User: A histidine stands at the end of a helix in my target, a barstar domain-containing protein from Eubacteriales, at a site rich in acidic residues. What suits a minibinder here?

Target: MGNKIIYITKYEAQEVKMNLNKNIFFAEIFGEKIETEGKYAQAMANAFAFPHALPEMKIGWYNDYICDLTWIEQEDIILLIHDYDLMLADDLKIKKDIIADFEEIILPWWGGEVVRHMVDVKPRNFLIYLEGTPDKLKQRMERKA

Starting binder: SKFKRELKKLSKMLQKYGEELIANEPRTGVPPEEIREIVTTSLEEAVSLPPEERPAHVRQVYILLKKLLRRN

Structure prediction before any mutation:
């Protein structure tokens, strides 16, 4: 089973952080601080150490940087989103688009497409942990399906 | 070079994706001629960039096209 999104508890998030090593690039963003799409793009740019200043970017362009990652050496990547249920709580359409971008574009890209379309680029293991209250998060996802 | 080969692969990917959208008459509300224009213009714009930036430009257009045409 390859690159994927995993819903976890706060306790499980601590276990993820305790098991980090030098071969893992760890990106961390905080959902309670992310009320707008612009703040999400900024948080991602900071967490992934984008080589260019964010004010020159539109939200859609961050996806291209996430599919580039030439400035990151690690083959294993973990993104942890704390308090995911608070992230973009007033804009669920954007929140759904963000998840769809990972599932349909970013994760498949690093899981295999990158080898077919780039030169001398290896796949990366890319896991996304969404930290929240498991029952509330599960209920939200199931009601909107 | 590496970038020239990457541009060739990414350009083929973008063109193929554009043709798939046109052939399947997507439920996006975007006419086929607009899809063709996006693909053609993007490939032309890439030529105006430094060679090392051209592959990333084409990849970004592919990503943006997928996002624009996404349906709920």
């Amino acid at each position: 089973m390859g690159n994927k999104i995993i819903y976890i508890t706060k306790y499980e998030a601590q276990e993820v952080k305790m098991n980090l090593n030098k071969n893992i690039f760890f990106a961390e963003i905080f959902g309670e601080k992310i009320e707008t799409e612009g703040k999400y793009a900024q948080a991602m740019a900071n967490a992934f150490a984008f080589p260019h200043a964010l004010p020159e970017m539109k939200i859609g362009w961050y996806n291209d940087y996430i599919c580039d990652l030439t400035w990151i050496e690690q083959e294993d990547i973990i993104l942890l989103i704390h308090d995911y249920d608070l992230m973009l709580a007033d804009d669920l359409k954007i929140k759904k688009d963000i998840i769809a971008d990972f599932e349909e574009i970013i994760l498949p890209w690093w899981g295999g497409e990158v080898v077919r379309h780039m030169v001398d680029v290896k796949p990366r293991n890319f896991l996304i942990y969404l930290e929240g209250t498991p029952d509330k998060l599960k209920q939200r996802m199931e009601r909107k399906a | 070079s590496k970038f020239k080969r990457e541009l060739k692969k990414l350009s083929k990917m973008l063109q193929k994706y554009g043709e798939e959208l046109i052939a399947n008459e997507p439920r996006t509300g975007v006419p086929p001629e607009e899809i063709r224009e996006i693909v053609t213009t993007s490939l032309e714009e890439a030529v105006s960039l430094p060679p090392e930036e051209r592959p990333a430009h084409v990849r970004q257009v592919y990503i943006l096209l997928k996002k624009l045409l996404r349906r709920n």

Model: The binder's helix 1 lies against that histidine, H117, and the target's M118 and V119. Its helix 3 faces acidic target residues, including D64, D101 and E104. All structures are modeled, and every statement about binding is a prediction from a computed interface, not a measurement.

User: What do the binder mutations L10→Y and Q60→M do?

Model: The mutant scores far below the starting design. Originally, L10 touches the target's M118, and Q60 its W61 and D64. Tyrosine may crowd the first site, but no reliable pose emerges to check this.

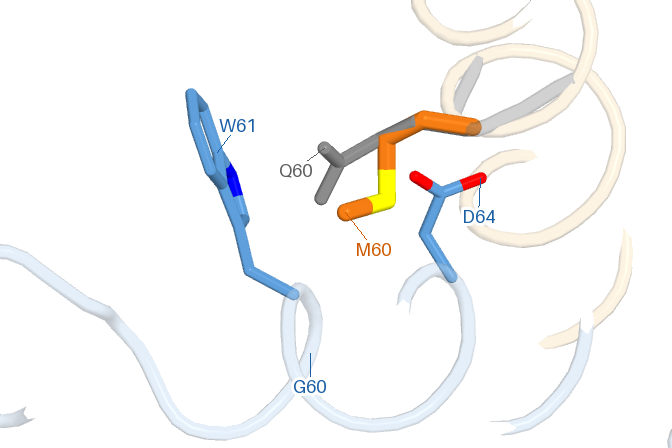
Q60→M is overlaid on the earlier pose near target W61 and D64, with the old side chain gray, the new one orange and target residues blue. Throughout, dashed lines are the polar contacts of just the one model drawn; only those that persist from model to model count as bonds in the text.

User: And E6→G, K67→H and R70→Y?

Model: Predicted affinity decreases sharply, and the binder's placement is uncertain. E6 normally hydrogen-bonds to the backbone of target V119, while K67 and R70 form salt bridges with target D101, and R70 also with E104. The replacements probably weaken both helices' hold.

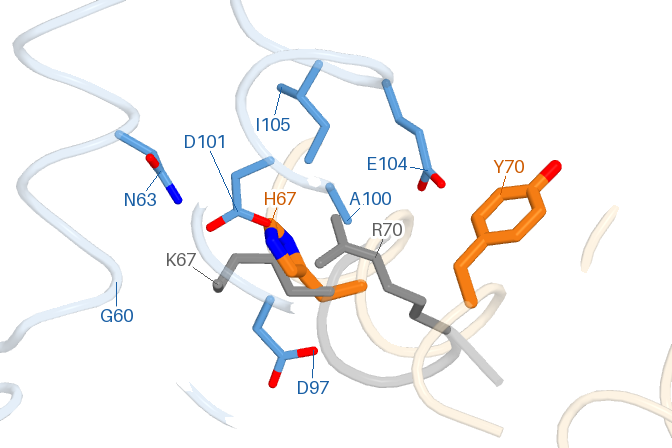
R70→Y and K67→H are overlaid on the earlier pose near target D101 and E104.

User: What about Q60→G, K66→A and K67→W?

Model: This scores far below the start, without a dependable pose. It shortens K66, which rests on target I105, and removes the charge K67 offers target D101. Glycine may also loosen helix 3.

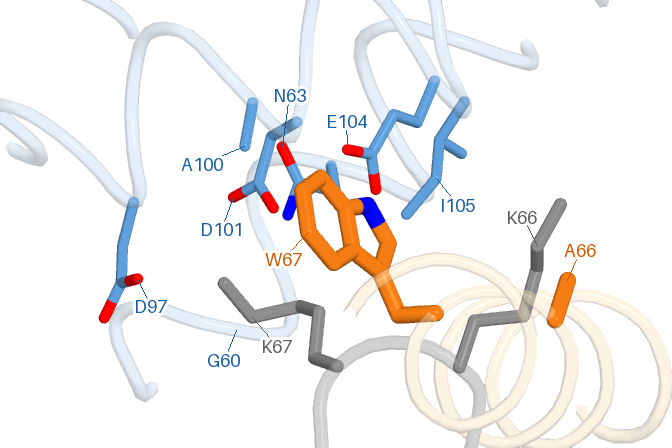
K67→W and K66→A appear on the earlier pose beside target D101 and I105.

User: L64→P with R70→Q?

Model: Predicted affinity decreases greatly, leaving the pose unresolved. Binder L64 only grazes target G60 and W61, but proline could disrupt helix 3, and neutral glutamine cannot reproduce R70's salt bridges.

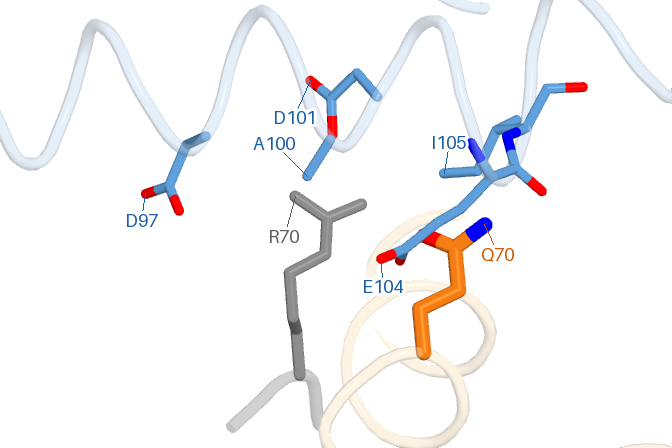
R70→Q is superimposed on the earlier pose near target D101 and E104.

User: How do E6→L and R59→W fare?

Model: They score far below the start. R59 pairs with target D64 and lies against C67, D68 and W109. Tryptophan lacks its charge, and leucine lacks E6's hydrogen-bonding group. Either could matter, as the new contacts are uncertain.

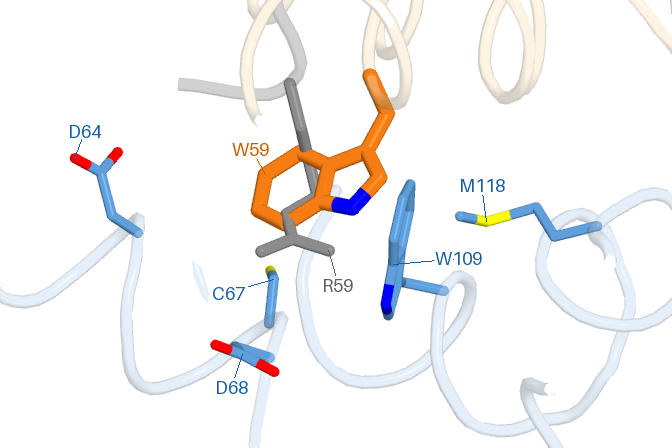
R59→W is shown with target D64, C67, D68 and W109.

User: E6→Q, P32→A and V47→K?

Model: Predicted affinity increases, making this the current lead. Q6 keeps the hydrogen bond to target V119 and adds one to the backbone of H117, plausibly because an amide both donates and accepts. Binder Y62 gains a hydrogen bond to target E113. Positions 32 and 47, in helix 2, make no lasting target contact, though they could contribute indirectly.

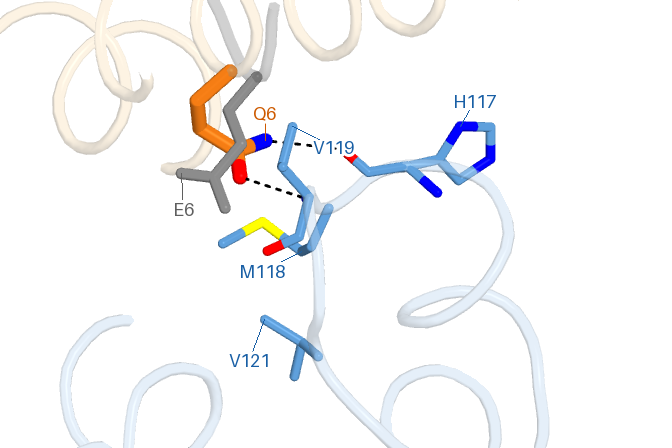
E6→Q is shown beside target H117, M118 and V119.

User: From that lead, what about Q60→E, Y62→H and R70→Y?

Model: The mutant scores far below it, with no trustworthy pose. Glutamate at 60 may repel target D64, histidine may fall short of Y62's partner E113, and R70's salt bridges are forfeited.

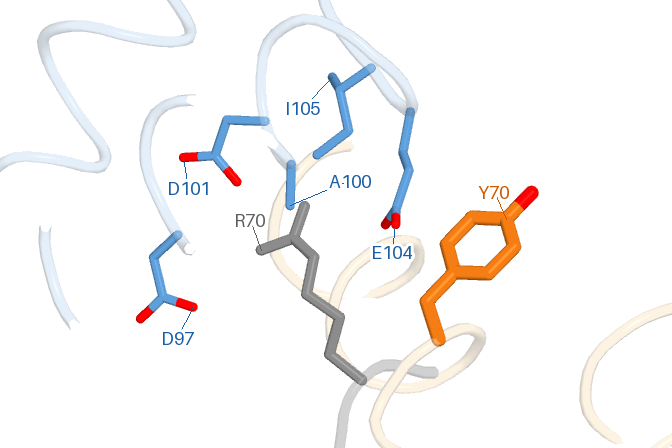
R70→Y is laid onto the earlier pose near target D101 and E104.

User: L10→Y, Q60→N and R70→F?

Model: Predicted affinity decreases steeply, and no clear pose results. Tyrosine may fit poorly where L10 meets target H117 and M118. Asparagine has less reach toward target D64, and phenylalanine offers R70's acidic partners no charge.

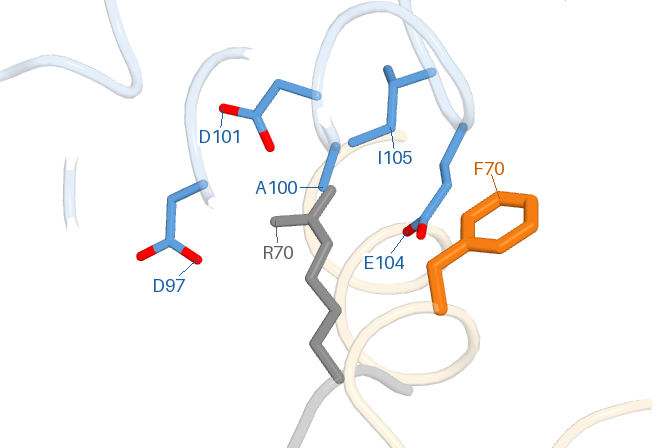
R70→F appears on the earlier pose beside target A100, D101 and E104.

User: What happens with R5→A, K66→S and R70→S?

Model: This scores far below the current lead and cannot be placed reliably. In the lead, R5 touches target V119, K66 pairs with target E113, and R70 with D101 and E104. Short, neutral side chains probably sacrifice both reach and attraction.

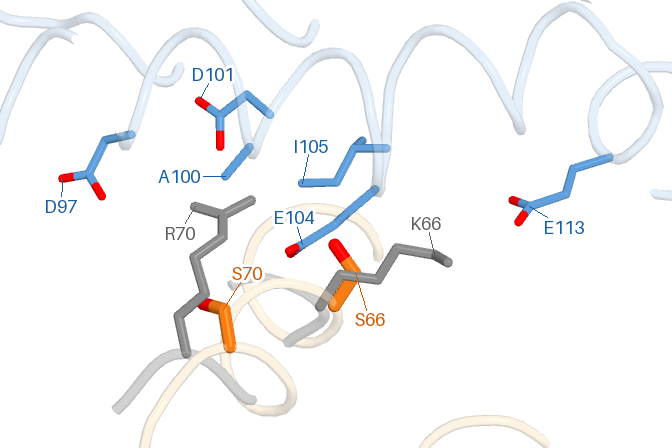
R70→S and K66→S are overlaid on the earlier pose near target D101, E104 and E113.

User: K9→P and I63→Y?

Model: There is a large decrease in predicted affinity, with the pose in doubt. Proline may bend helix 1 where K9 meets target H117 and M118. Tyrosine may overfill I63's place against target N63, D64 and I105.

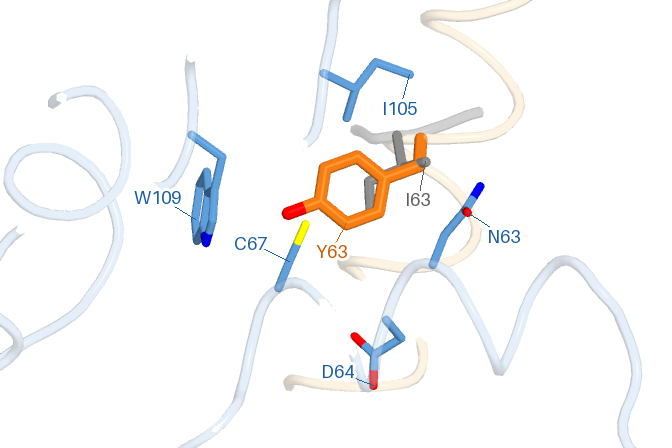
I63→Y is shown among target N63, D64 and I105.

User: How about Q6→G, R59→M and Q60→Y?

Model: That combination scores far below the current lead. Q6's amide, which bonds to the target backbone, disappears, as does R59's charge opposite target D64. Tyrosine adds bulk near that same aspartate, though where it settles is unclear.

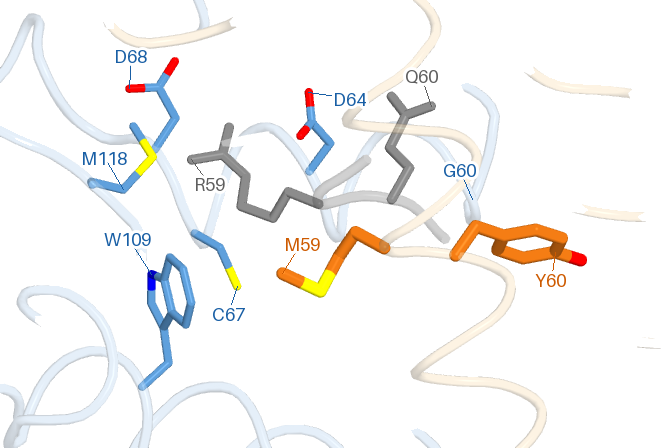
R59→M and Q60→Y are shown near target D64, D68 and W109.

User: K9→D, M13→Y and R59→K?

Model: Predicted affinity decreases sharply. K59 still pairs with target D64, and Y13 still touches target H117. However, D9 gives up K9's contacts with target H117 and M118 and merely brushes R116, while Q6 loses its bond to target V119. A looser helix 1 may outweigh new contacts from binder P55, V58 and Y62.

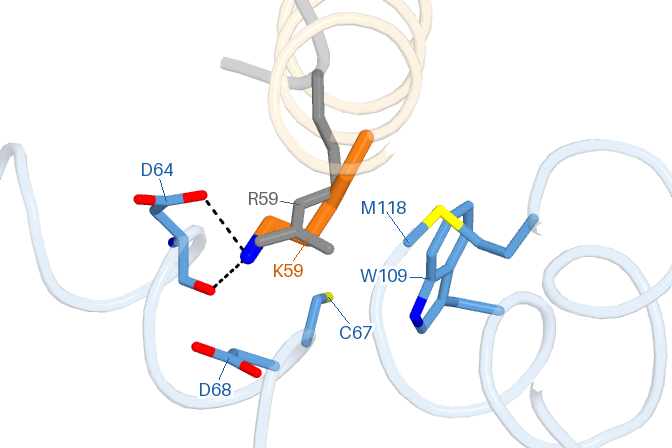
R59→K is shown with target D64, C67 and W109.

User: Q6→R, Y62→S and I63→V?

Model: The result scores far below the current lead and lacks a credible pose. Arginine may not reproduce Q6's backbone bonds, serine is probably too short to reach target E113, and valine offers less surface to target N63 and I105.

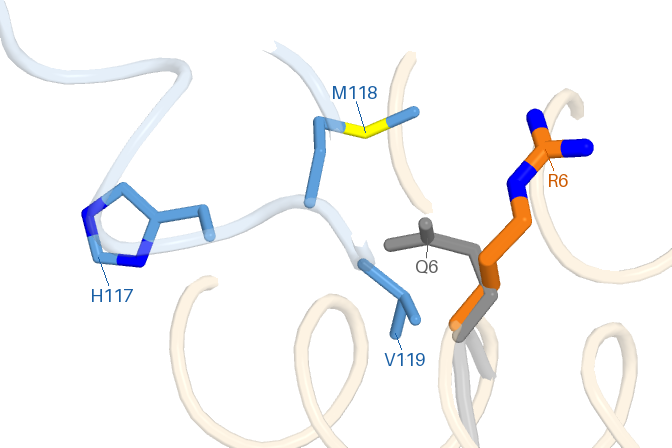
Q6→R is laid onto the earlier pose beside target H117, M118 and V119.

User: Q6→E, L10→F and Q60→E?

Model: Predicted affinity decreases greatly, and the new contacts are unresolved. Position 6 loses its side-chain hydrogen-bond donor, phenylalanine may crowd target H117 and M118, and E60 would bring like charge toward target D64.

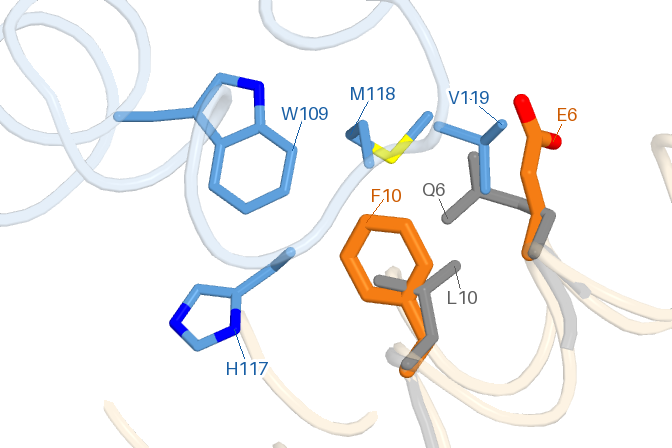
Q6→E and L10→F appear on the earlier pose near target H117, M118 and V119.

User: Q60→R with I63→L?

Model: This mutant scores above the current lead and replaces it. Where Q60 simply touches target D64, R60 forms a salt bridge and also rests on W61. L63 keeps target D64 but trades N63 and I105 for C67. Binder K67 and R70 gain salt bridges to target D97. The added charge is a plausible cause, although neither mutation is tested alone.

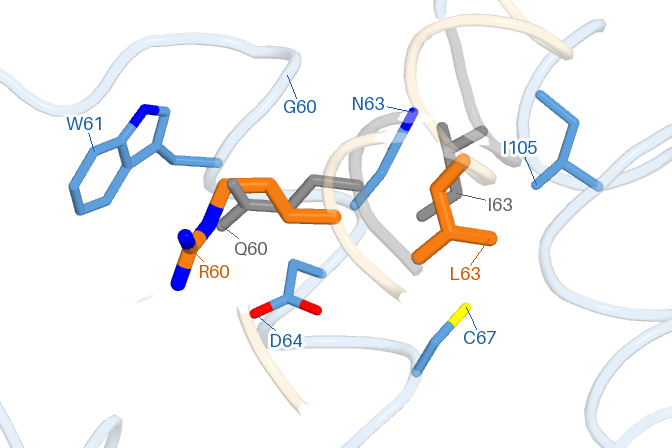
I63→L and Q60→R are shown with target W61, D64 and C67.

User: A23→E, P26→E and L63→I?

Model: Predicted affinity increases greatly, so this becomes the current lead. The restored I63 touches target N63 instead of C67, keeping D64. Binder K9 gains a hydrogen bond to the backbone of target V115, and binder Y17 one to target E113, while some helix 1 contacts with H117 and M118 lapse. Positions 23 and 26 make no persistent target contact, so contacts alone do not explain their role. Replacing proline might steady helix 1.

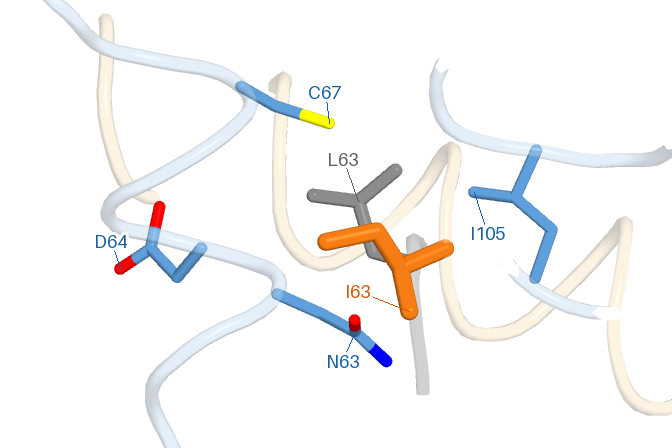
L63→I is shown beside target N63, D64 and C67.

User: K9→L, M13→Y and P55→K?

Model: This scores far below the current lead. Y13 keeps the contact with target H117, and K55 meets target M118 more fully than proline does. L9 still touches both but loses the bond to target V115, which may be costly. Elsewhere, binder K2 replaces R5 as the partner of target D120, and K66 loses its bond to the backbone of target E104.

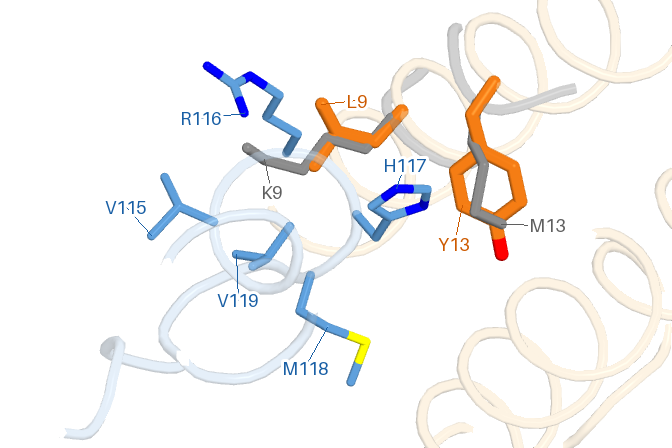
K9→L and M13→Y are shown near target V115, H117 and M118.

User: Which design is best overall?

Model: The one carrying E6→Q, A23→E, P26→E, P32→A, V47→K and Q60→R. It scores far above the start, with a confidently predicted interface.

Its sequence: SKFKRQLKKLSKMLQKYGEELIENEERTGVPAEEIREIVTTSLEEAKSLPPEERPAHVRRVYILLKKLLRRN

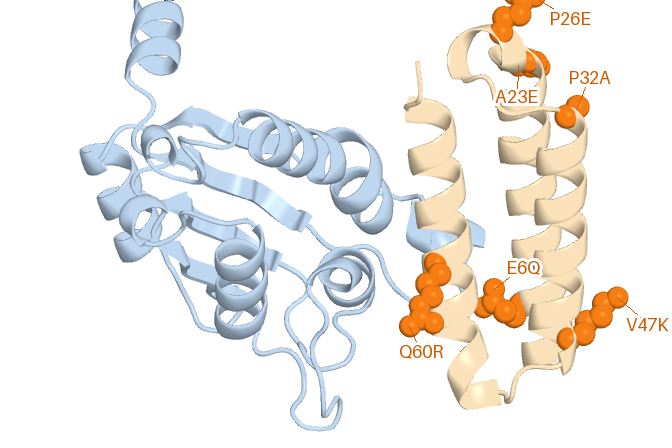
The final complex shows the target in pale blue and the binder in pale orange, with side chains that differ from the start as orange spheres.

User: What does this target want from a binder?

Model: The predictions favor positive charges along helix 3: R59 and R60 facing target D64, K67 facing D101, and R70 facing D101 and E104. Between them, they favor a medium-sized aliphatic residue at binder position 63, and Y62 against target I105, W109 and H117. On helix 1, they favor Q6 and K9, whose side chains hydrogen-bond to the target backbone around H117, supported by R5, K16 and Y17 meeting target D120 or E113.

They disfavor mutants that strip those charges or donors, put glutamate at 60, add proline to the contacting helices, or place aromatics at 10, 13 or 63. Because the mutations come in groups, each single-position preference remains an inference.